Interviewer: The target is a cupin type-2 domain-containing protein from Gammaproteobacteria: MFNYTLYENLLEEIEIPRVGITSRPLYQGDKVRAVIFGFAENEEMTEHTASSPAIVQVLEGECIFTFDQEPRTMTPGSWAIMDAKMPHSIQATKPLKFLLHLLKDNQ

The starting binder is a nanobody: QVQLVESGGGLVQAGGSLRLSCAASGFDFYNGAMAWFRRAPGKEREFVAYIRLRDGRAEYTDSVKGRFTISRDHAKNTVSLQMNSLRPEDTAVYYCAKIYWIDNKPQYYWGQGTRVTVSA

Predicted complex (target, then binder):
Amino acid sequence: MFNYTLYENLLEEIEIPRVGITSRPLYQGDKVRAVIFGFAENEEMTEHTASSPAIVQVLEGECIFTFDQEPRTMTPGSWAIMDAKMPHSIQATKPLKFLLHLLKDNQ
Amino acid sequence: QVQLVESGGGLVQAGGSLRLSCAASGFDFYNGAMAWFRRAPGKEREFVAYIRLRDGRAEYTDSVKGRFTISRDHAKNTVSLQMNSLRPEDTAVYYCAKIYWIDNKPQYYWGQGTRVTVSA
Repeated sequence: MFNYTLYENLLEEIEIPRVGITSRPLYQGDKVRAVIFGFAENEEMTEHTASSPAIVQVLEGECIFTFDQEPRTMTPGSWAIMDAKMPHSIQATKPLKFLLHLLKDNQ
Repeated sequence: QVQLVESGGGLVQAGGSLRLSCAASGFDFYNGAMAWFRRAPGKEREFVAYIRLRDGRAEYTDSVKGRFTISRDHAKNTVSLQMNSLRPEDTAVYYCAKIYWIDNKPQYYWGQGTRVTVSA
């Protein structure tokens, strides 16, 4: 038996708040966790790490994503993968919708 | 290491005012956000007010809009909550909070809290 999960338009799954950062879980599996984030303009997810490798994508808006002290501007269509435990931060320069996949170990 | 120390709580009659203060240390007081939460007896902790440290942009829960004002002072590394027109339902322990992130999930550093009691 095969299953799937479909979101026909990810932009509809989250509303950007007036202030702050909000998130919505999209998928929780043994091998992948997916979360969508909404950042009000000028909000920052301050420097931290994740225990798993991560794919990050901008769906709407603009941010400065800092990869281990290297700041990079990300816009819709930007995609990156980063190693587990890489320090990173995200500062929205415009109202932002941001997609995260955490890639869990295949144990 | 992050430390948050609240002060300014006490007993006040309805209609009165109090000013809470949160002395912060152990992090860059320019980036990210801080908040006040409160816990009334027998209830869960609830959001009261939010402030973005860089530019002071604030947001409030509906029940305190127009009565409470959150502010921050970069020189003193403090966040304050001015509480006017206090009501008995504002009675709670008030907590200062700093938002941080683990595995891209929000986490909070909490102060020990300061008690506010509003008598009828």

Where do they meet?

Designer: Target loop residues R18 to G20 and the acidic stretch from E41 to E44 face the binder's first two binding loops, CDR1 and CDR2. The third, CDR3, reaches a pocket around target F37, M45, H48 and L100. Numbering runs sequentially along each chain, without an antibody scheme. All structures and binding outcomes here are computed, and none has been measured.

Interviewer: Binder E59, in CDR2, forms a salt bridge with target R18 and touches V19. What affinity change is expected from E to I at position 59?

Designer: A predicted decrease. The candidate has no reliable modelled placement, so its contacts are unknown. Isoleucine cannot pair with arginine's charge, which probably explains the loss.

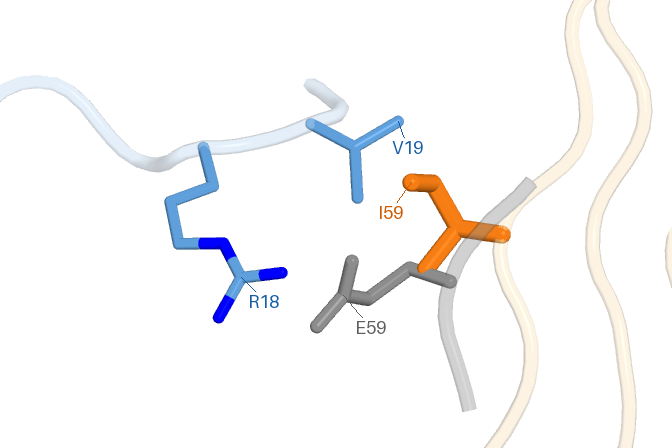
E to I at position 59, with the old side chain gray, the new one orange, and target R18 and V19 blue. Only one of the repeated predictions is pictured each time, with dashes for its possible hydrogen bonds; the description keeps to bonds found in a majority of the models.

Interviewer: Binder D103, in CDR3, hydrogen-bonds to target S51 and, backbone to backbone, to T49. Can I order D to W at position 103 without losing binding?

Designer: No, binding is predicted to drop, and the binding geometry is uncertain. A bulky indole probably cannot reproduce aspartate's compact hydrogen bonds with this target loop.

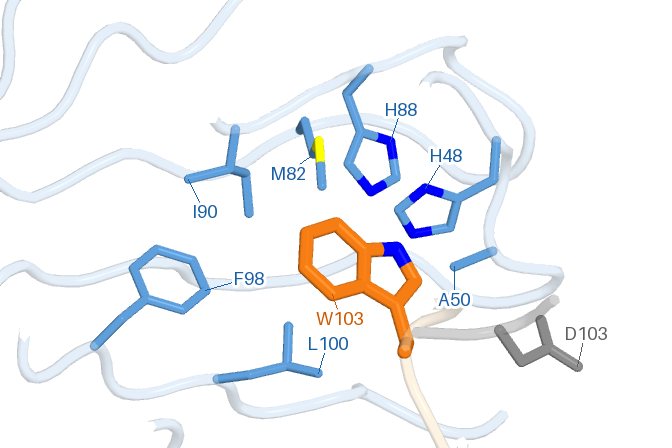
D to W at position 103, overlaid on the earlier pose, with target H48, A50, M82 and H88.

Interviewer: Binder W101, also in CDR3, rests against target I21, M45 and H48. Say whether W to T at position 101 raises binding.

Designer: It doesn't; predicted binding falls sharply. No dependable complex emerges, but threonine seems far too small to cover that mostly nonpolar patch.

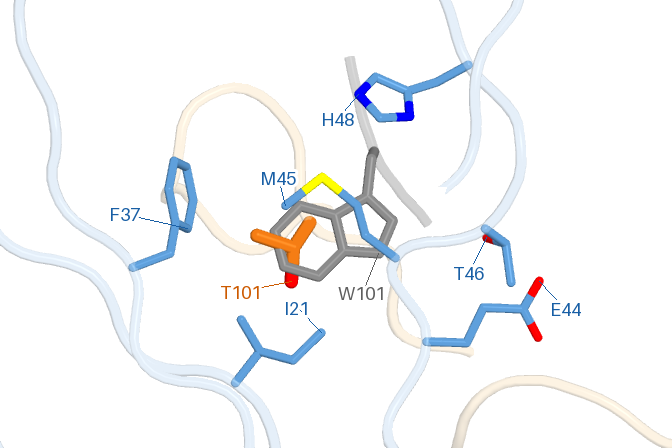
W to T at position 101, overlaid on the earlier pose, with target I21, M45 and H48.

Interviewer: Would W to F at position 101, facing the same patch, make the binder better?

Designer: Probably not; it looks worse in the prediction, though less so than threonine. Its placement is unresolved, but the smaller aromatic ring may preserve part of tryptophan's contact.

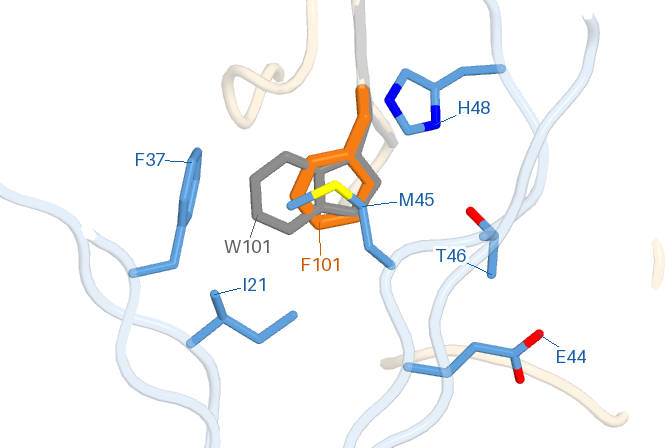
W to F at position 101, with target I21, F37, M45 and H48.

Interviewer: What is the expected affinity change if that contact goes to leucine, with W to L at position 101?

Designer: A large predicted decrease, with no trustworthy structure to inspect. Leucine is hydrophobic, so this suggests that the patch also needs a broad, flat side chain.

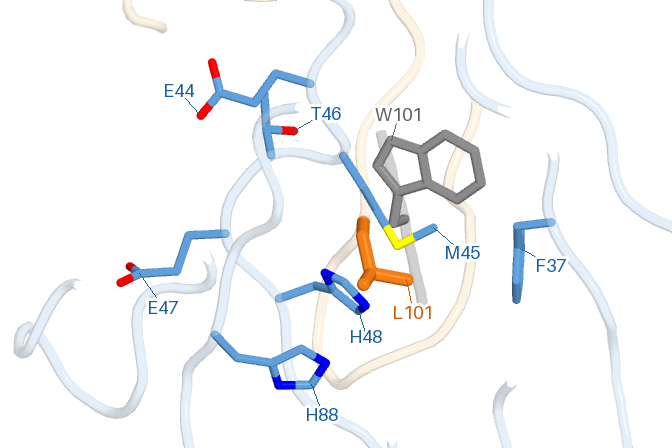
W to L at position 101, overlaid on the earlier pose, with target F37, M45 and H48.

Interviewer: Its CDR3 neighbour Y100 has no consistent target contact. Can I safely order Y to R at position 100?

Designer: No, binding is expected to drop. The candidate cannot be placed reliably, and contacts don't explain the result. Tyrosine might help hold CDR3 in shape.

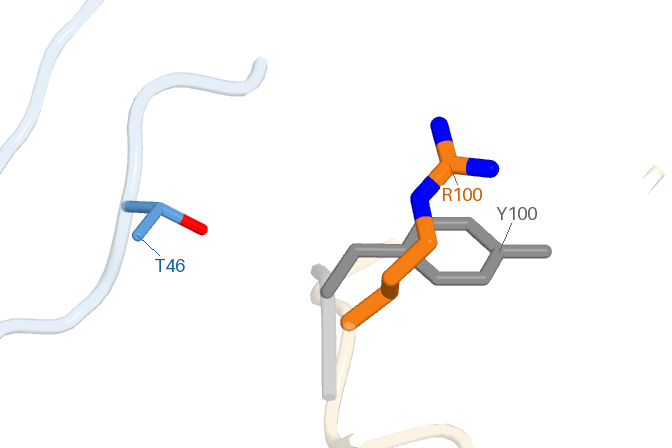
Y to R at position 100, with target T46.

Interviewer: Back at the tryptophan against target I21, M45 and H48, does W to M at position 101 raise binding?

Designer: It doesn't; it greatly lowers predicted binding and leaves the pose in doubt. A thin, flexible chain is presumably a poor substitute for a rigid ring system.

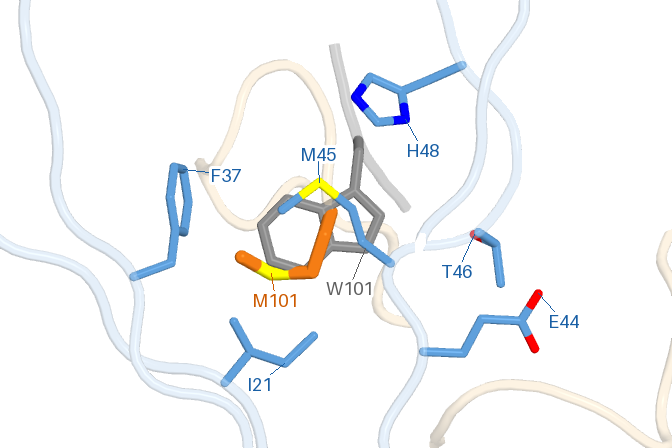
W to M at position 101, overlaid on the earlier pose, with target I21, M45 and H48.

Interviewer: Binder N31, in CDR1, lies against target E44. Would N to K at position 31 make the binder better?

Designer: Probably, yes. Predicted binding improves, and this becomes the working design. K31 still touches target E44, while binder N104 loses its packing against target H48. No salt bridge appears, but a positive charge may suit this acidic stretch even at a distance.

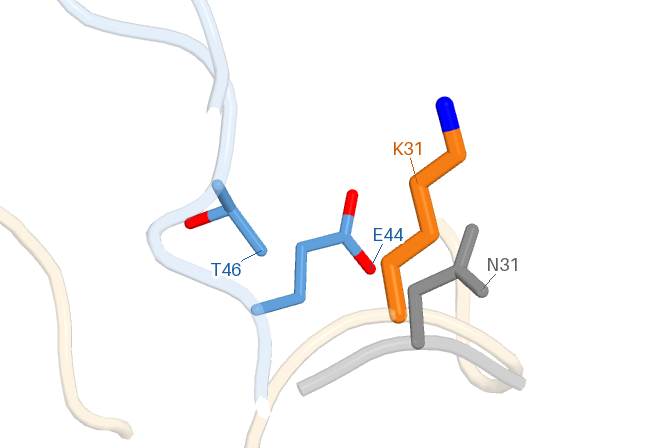
N to K at position 31, with target E44 and T46.

Interviewer: In this working design, E59 still meets target R18 and V19. What change is expected from E to I at position 59 now?

Designer: A large decrease in predicted affinity, again without a settled pose. Losing in both backgrounds supports the idea that the salt bridge matters.

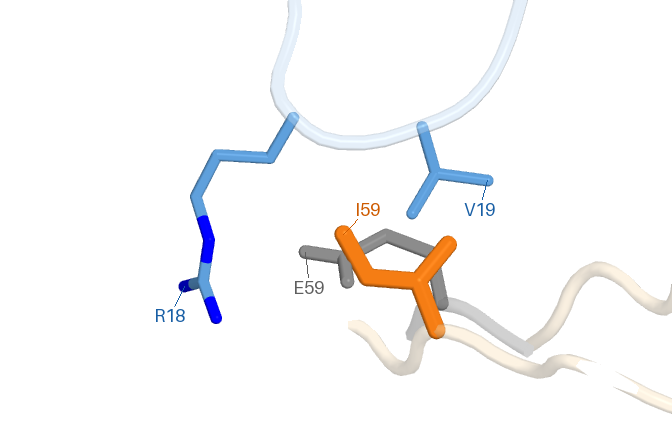
E to I at position 59, with target R18 and V19.

Interviewer: Binder N104, in CDR3, touches target F37 and L100 and hydrogen-bonds to H48. Can I order N to H at position 104 without worry?

Designer: Yes, binding is predicted to hold steady, though the mutation isn't carried forward. Histidine contacts target F37, M45, H48 and L100 and hydrogen-bonds to H88, while binder K31 loses touch with target E44. Exchanging one polar partner for another looks like an even trade.

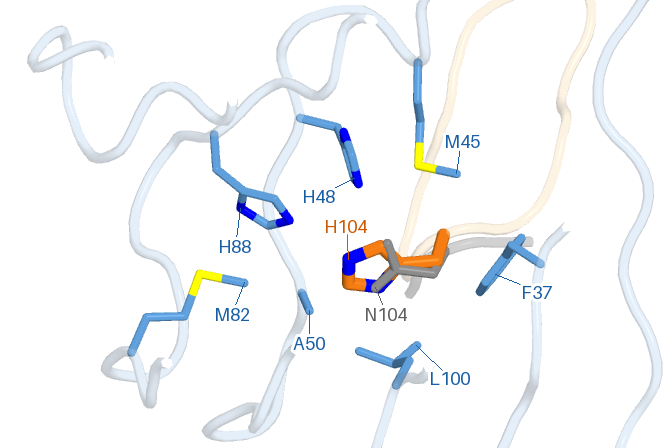
N to H at position 104, with target F37, M45, H48, H88 and L100.

Interviewer: Say whether W to I at position 101, where tryptophan still covers target I21, M45 and H48, raises binding.

Designer: It doesn't; computed binding is much weaker, and the new contacts are uncertain. Like the other nonaromatic replacements, isoleucine probably offers too little flat surface.

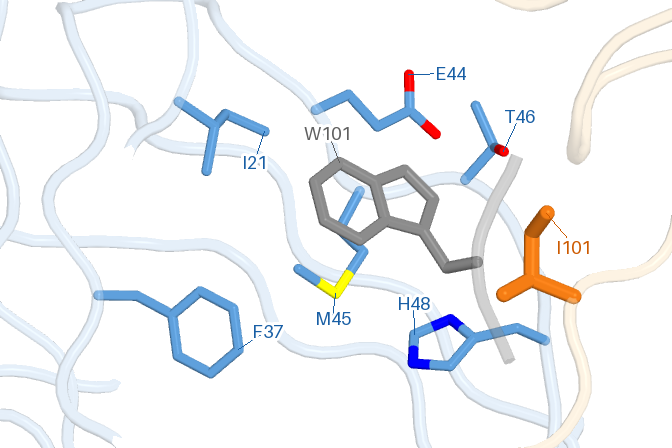
W to I at position 101, with target I21, M45 and H48.

Interviewer: Would N to F at position 104, replacing the asparagine beside target F37, H48 and L100, make the binder better?

Designer: Probably, yes, and by a large predicted margin. This becomes the working design. Phenylalanine nestles among target F37, M45, A50, A54, M82, H88, I90, F98, L100 and L102, and a backbone hydrogen bond links it to H48. Binder K31 loses its contact with target E44. The pocket lining is mostly hydrophobic, so a nonpolar ring likely fills it better than asparagine or histidine, without the cost of burying polar atoms.

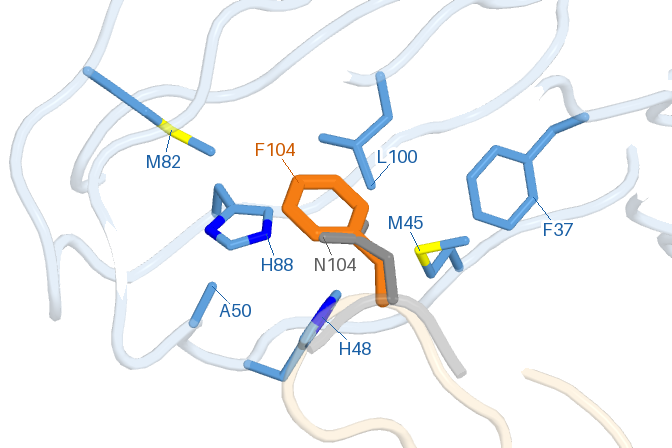
N to F at position 104, with target F37, M45, M82, H88 and L100.

Interviewer: Binder G32, in CDR1, only grazes target E44 and T46. What is the expected affinity change for G to R at position 32?

Designer: A large predicted decrease. Arginine merely brushes target T46, and binder Y50, R52 and R57 lose their packing against target G20, E43 and V19, respectively. Making room for a long side chain may shift the binder and loosen CDR2.

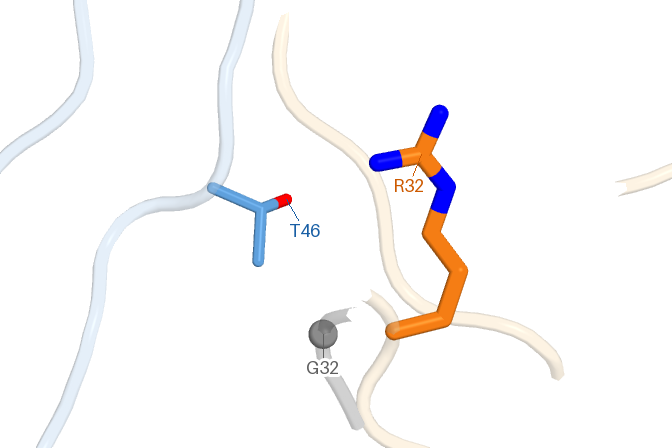
G to R at position 32, with the old binder overlaid on the new pose beside target T46.

Interviewer: Binder R57, in CDR2, leans on target V19. Can I order R to A at position 57 without losing binding?

Designer: Yes, binding is predicted to improve, and this becomes the working design. Alanine keeps the contact with target V19, and binder A58 gains a backbone hydrogen bond to target R18. Removing a long, positive side chain may let that target arginine come closer.

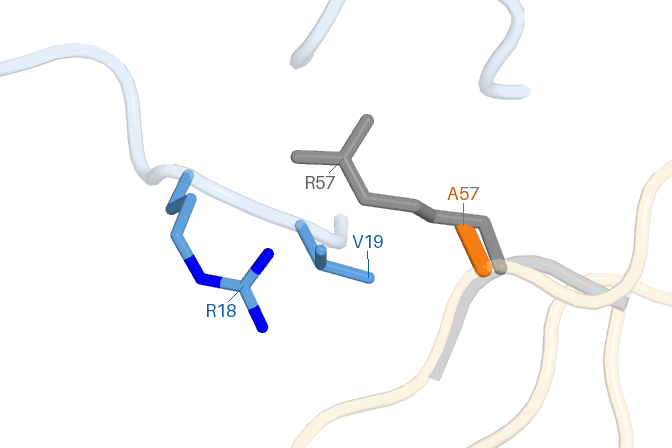
R to A at position 57, with target R18 and V19.

Interviewer: Binder D103 still hydrogen-bonds to target T49 and S51. Does D to Y at position 103 raise binding?

Designer: It doesn't; predicted binding drops steeply. Tyrosine keeps the backbone bond to target T49, touches A50, S51 and L102, and hydrogen-bonds to S52. However, the bonds to S51 disappear, and binder F104 loses contact with target A54. The added surface apparently cannot replace aspartate's precise fit.

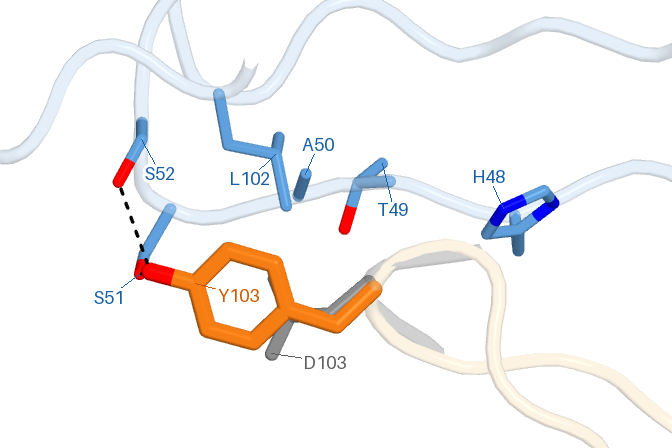
D to Y at position 103, with target T49, A50, S51, S52 and L102.

Interviewer: Binder K105, in CDR3, sits near target R33, another positive charge. Would K to E at position 105 make the binder better?

Designer: Probably not; predicted binding looks unchanged, so lysine stays. Glutamate does form a salt bridge with target R33, but the cost of drawing both charges away from water may cancel the benefit.

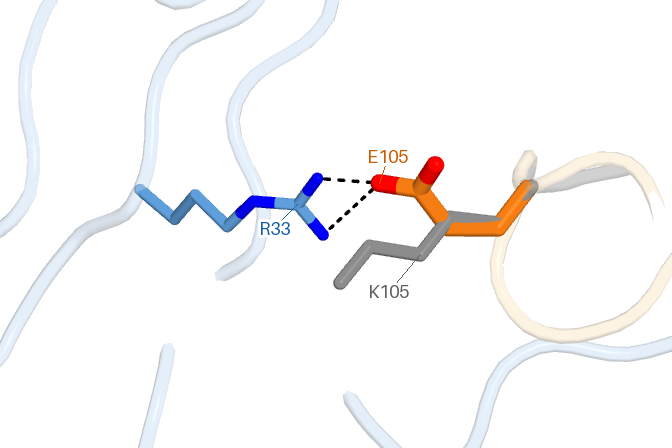
K to E at position 105, with target R33.

Interviewer: Binder R52, in CDR2, touches target N42 and E43, with a salt bridge to E43 and a hydrogen bond to the E41 backbone. What change is expected from R to E at position 52?

Designer: A decrease in predicted affinity. Glutamate only rests against target E43, although binder D55 gains a hydrogen bond to target N42. A negative charge is probably unwelcome on this acidic stretch.

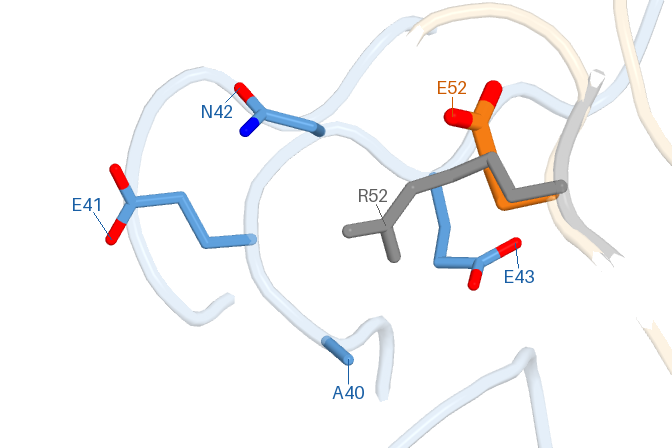
R to E at position 52, with target E41, N42 and E43.

Interviewer: Binder D55, also in CDR2, scarcely reaches target N42 in the working design. Can I safely order D to F at position 55?

Designer: No, binding is expected to fall substantially. Phenylalanine settles against target N42, while binder R52 loses its contact there. A hydrophobic ring may suit this polar edge poorly, though the contacts hardly explain so large a loss.

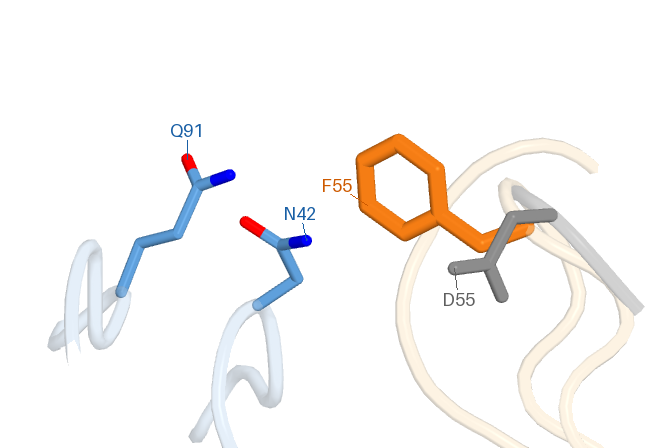
D to F at position 55, with target N42 and Q91.

Interviewer: Say whether R to N at position 52, replacing the arginine against target E41, N42 and E43, raises binding.

Designer: It doesn't; predicted binding is flat, and arginine stays. Asparagine touches target E43 and hydrogen-bonds to it and to the N42 backbone. Binder K31 regains contact with target E44, binder R54 forms a salt bridge with that same glutamate, and binder D55 hydrogen-bonds to target N42. Binder F104 loses contact with target F37. The gains plausibly offset the losses, suggesting that avoiding negative charge at position 52 matters more than keeping its salt bridge.

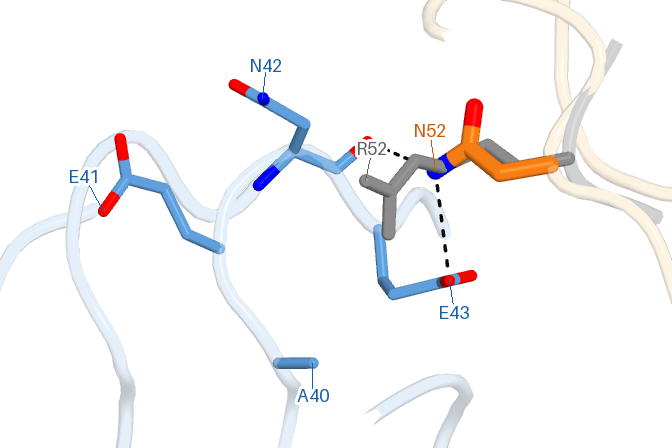
R to N at position 52, with target E41, N42 and E43.

Interviewer: Which candidate comes out best overall?

Designer: The one combining N to K at position 31, R to A at position 57 and N to F at position 104. Its interface is modelled with confidence, and its predicted binding is far better than the start's.

Its sequence is: QVQLVESGGGLVQAGGSLRLSCAASGFDFYKGAMAWFRRAPGKEREFVAYIRLRDGAAEYTDSVKGRFTISRDHAKNTVSLQMNSLRPEDTAVYYCAKIYWIDFKPQYYWGQGTRVTVSA

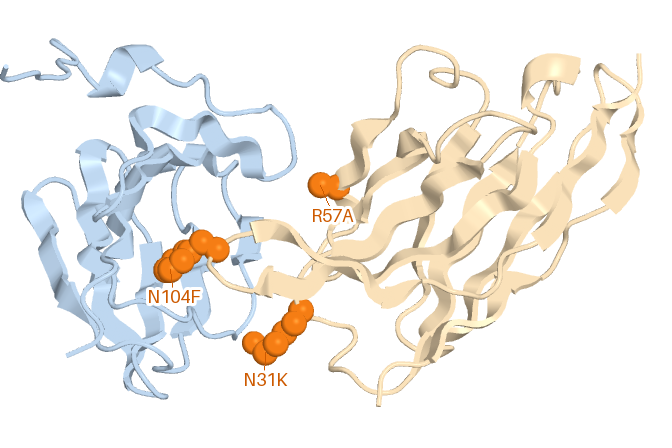
The whole final complex, with the target pale blue, the binder pale orange, and side chains that differ from the start as orange spheres.

Interviewer: So what does this target want from a binder?

Designer: The predictions favor aromatic anchors in CDR3: F104 in the hydrophobic pocket and W101 across target I21, M45 and H48. Between them, they favor the small, hydrogen-bonding D103 against target T49 and S51.

In CDR2, they favor E59 paired with target R18, a small residue at 57, and arginine or asparagine at 52 facing target E43. Binder Y50 also contacts this region, though no candidate tests it. Lysine is favored at binder position 31, although its direct contact doesn't persist, and either lysine or glutamate serves at 105.

On the binder, they argue against shrinking W101, removing the charge at 59, placing an acid at 52, putting large aromatics at 55 or 103, and introducing arginine at 32 or 100, even though G32 and Y100 hardly meet the target.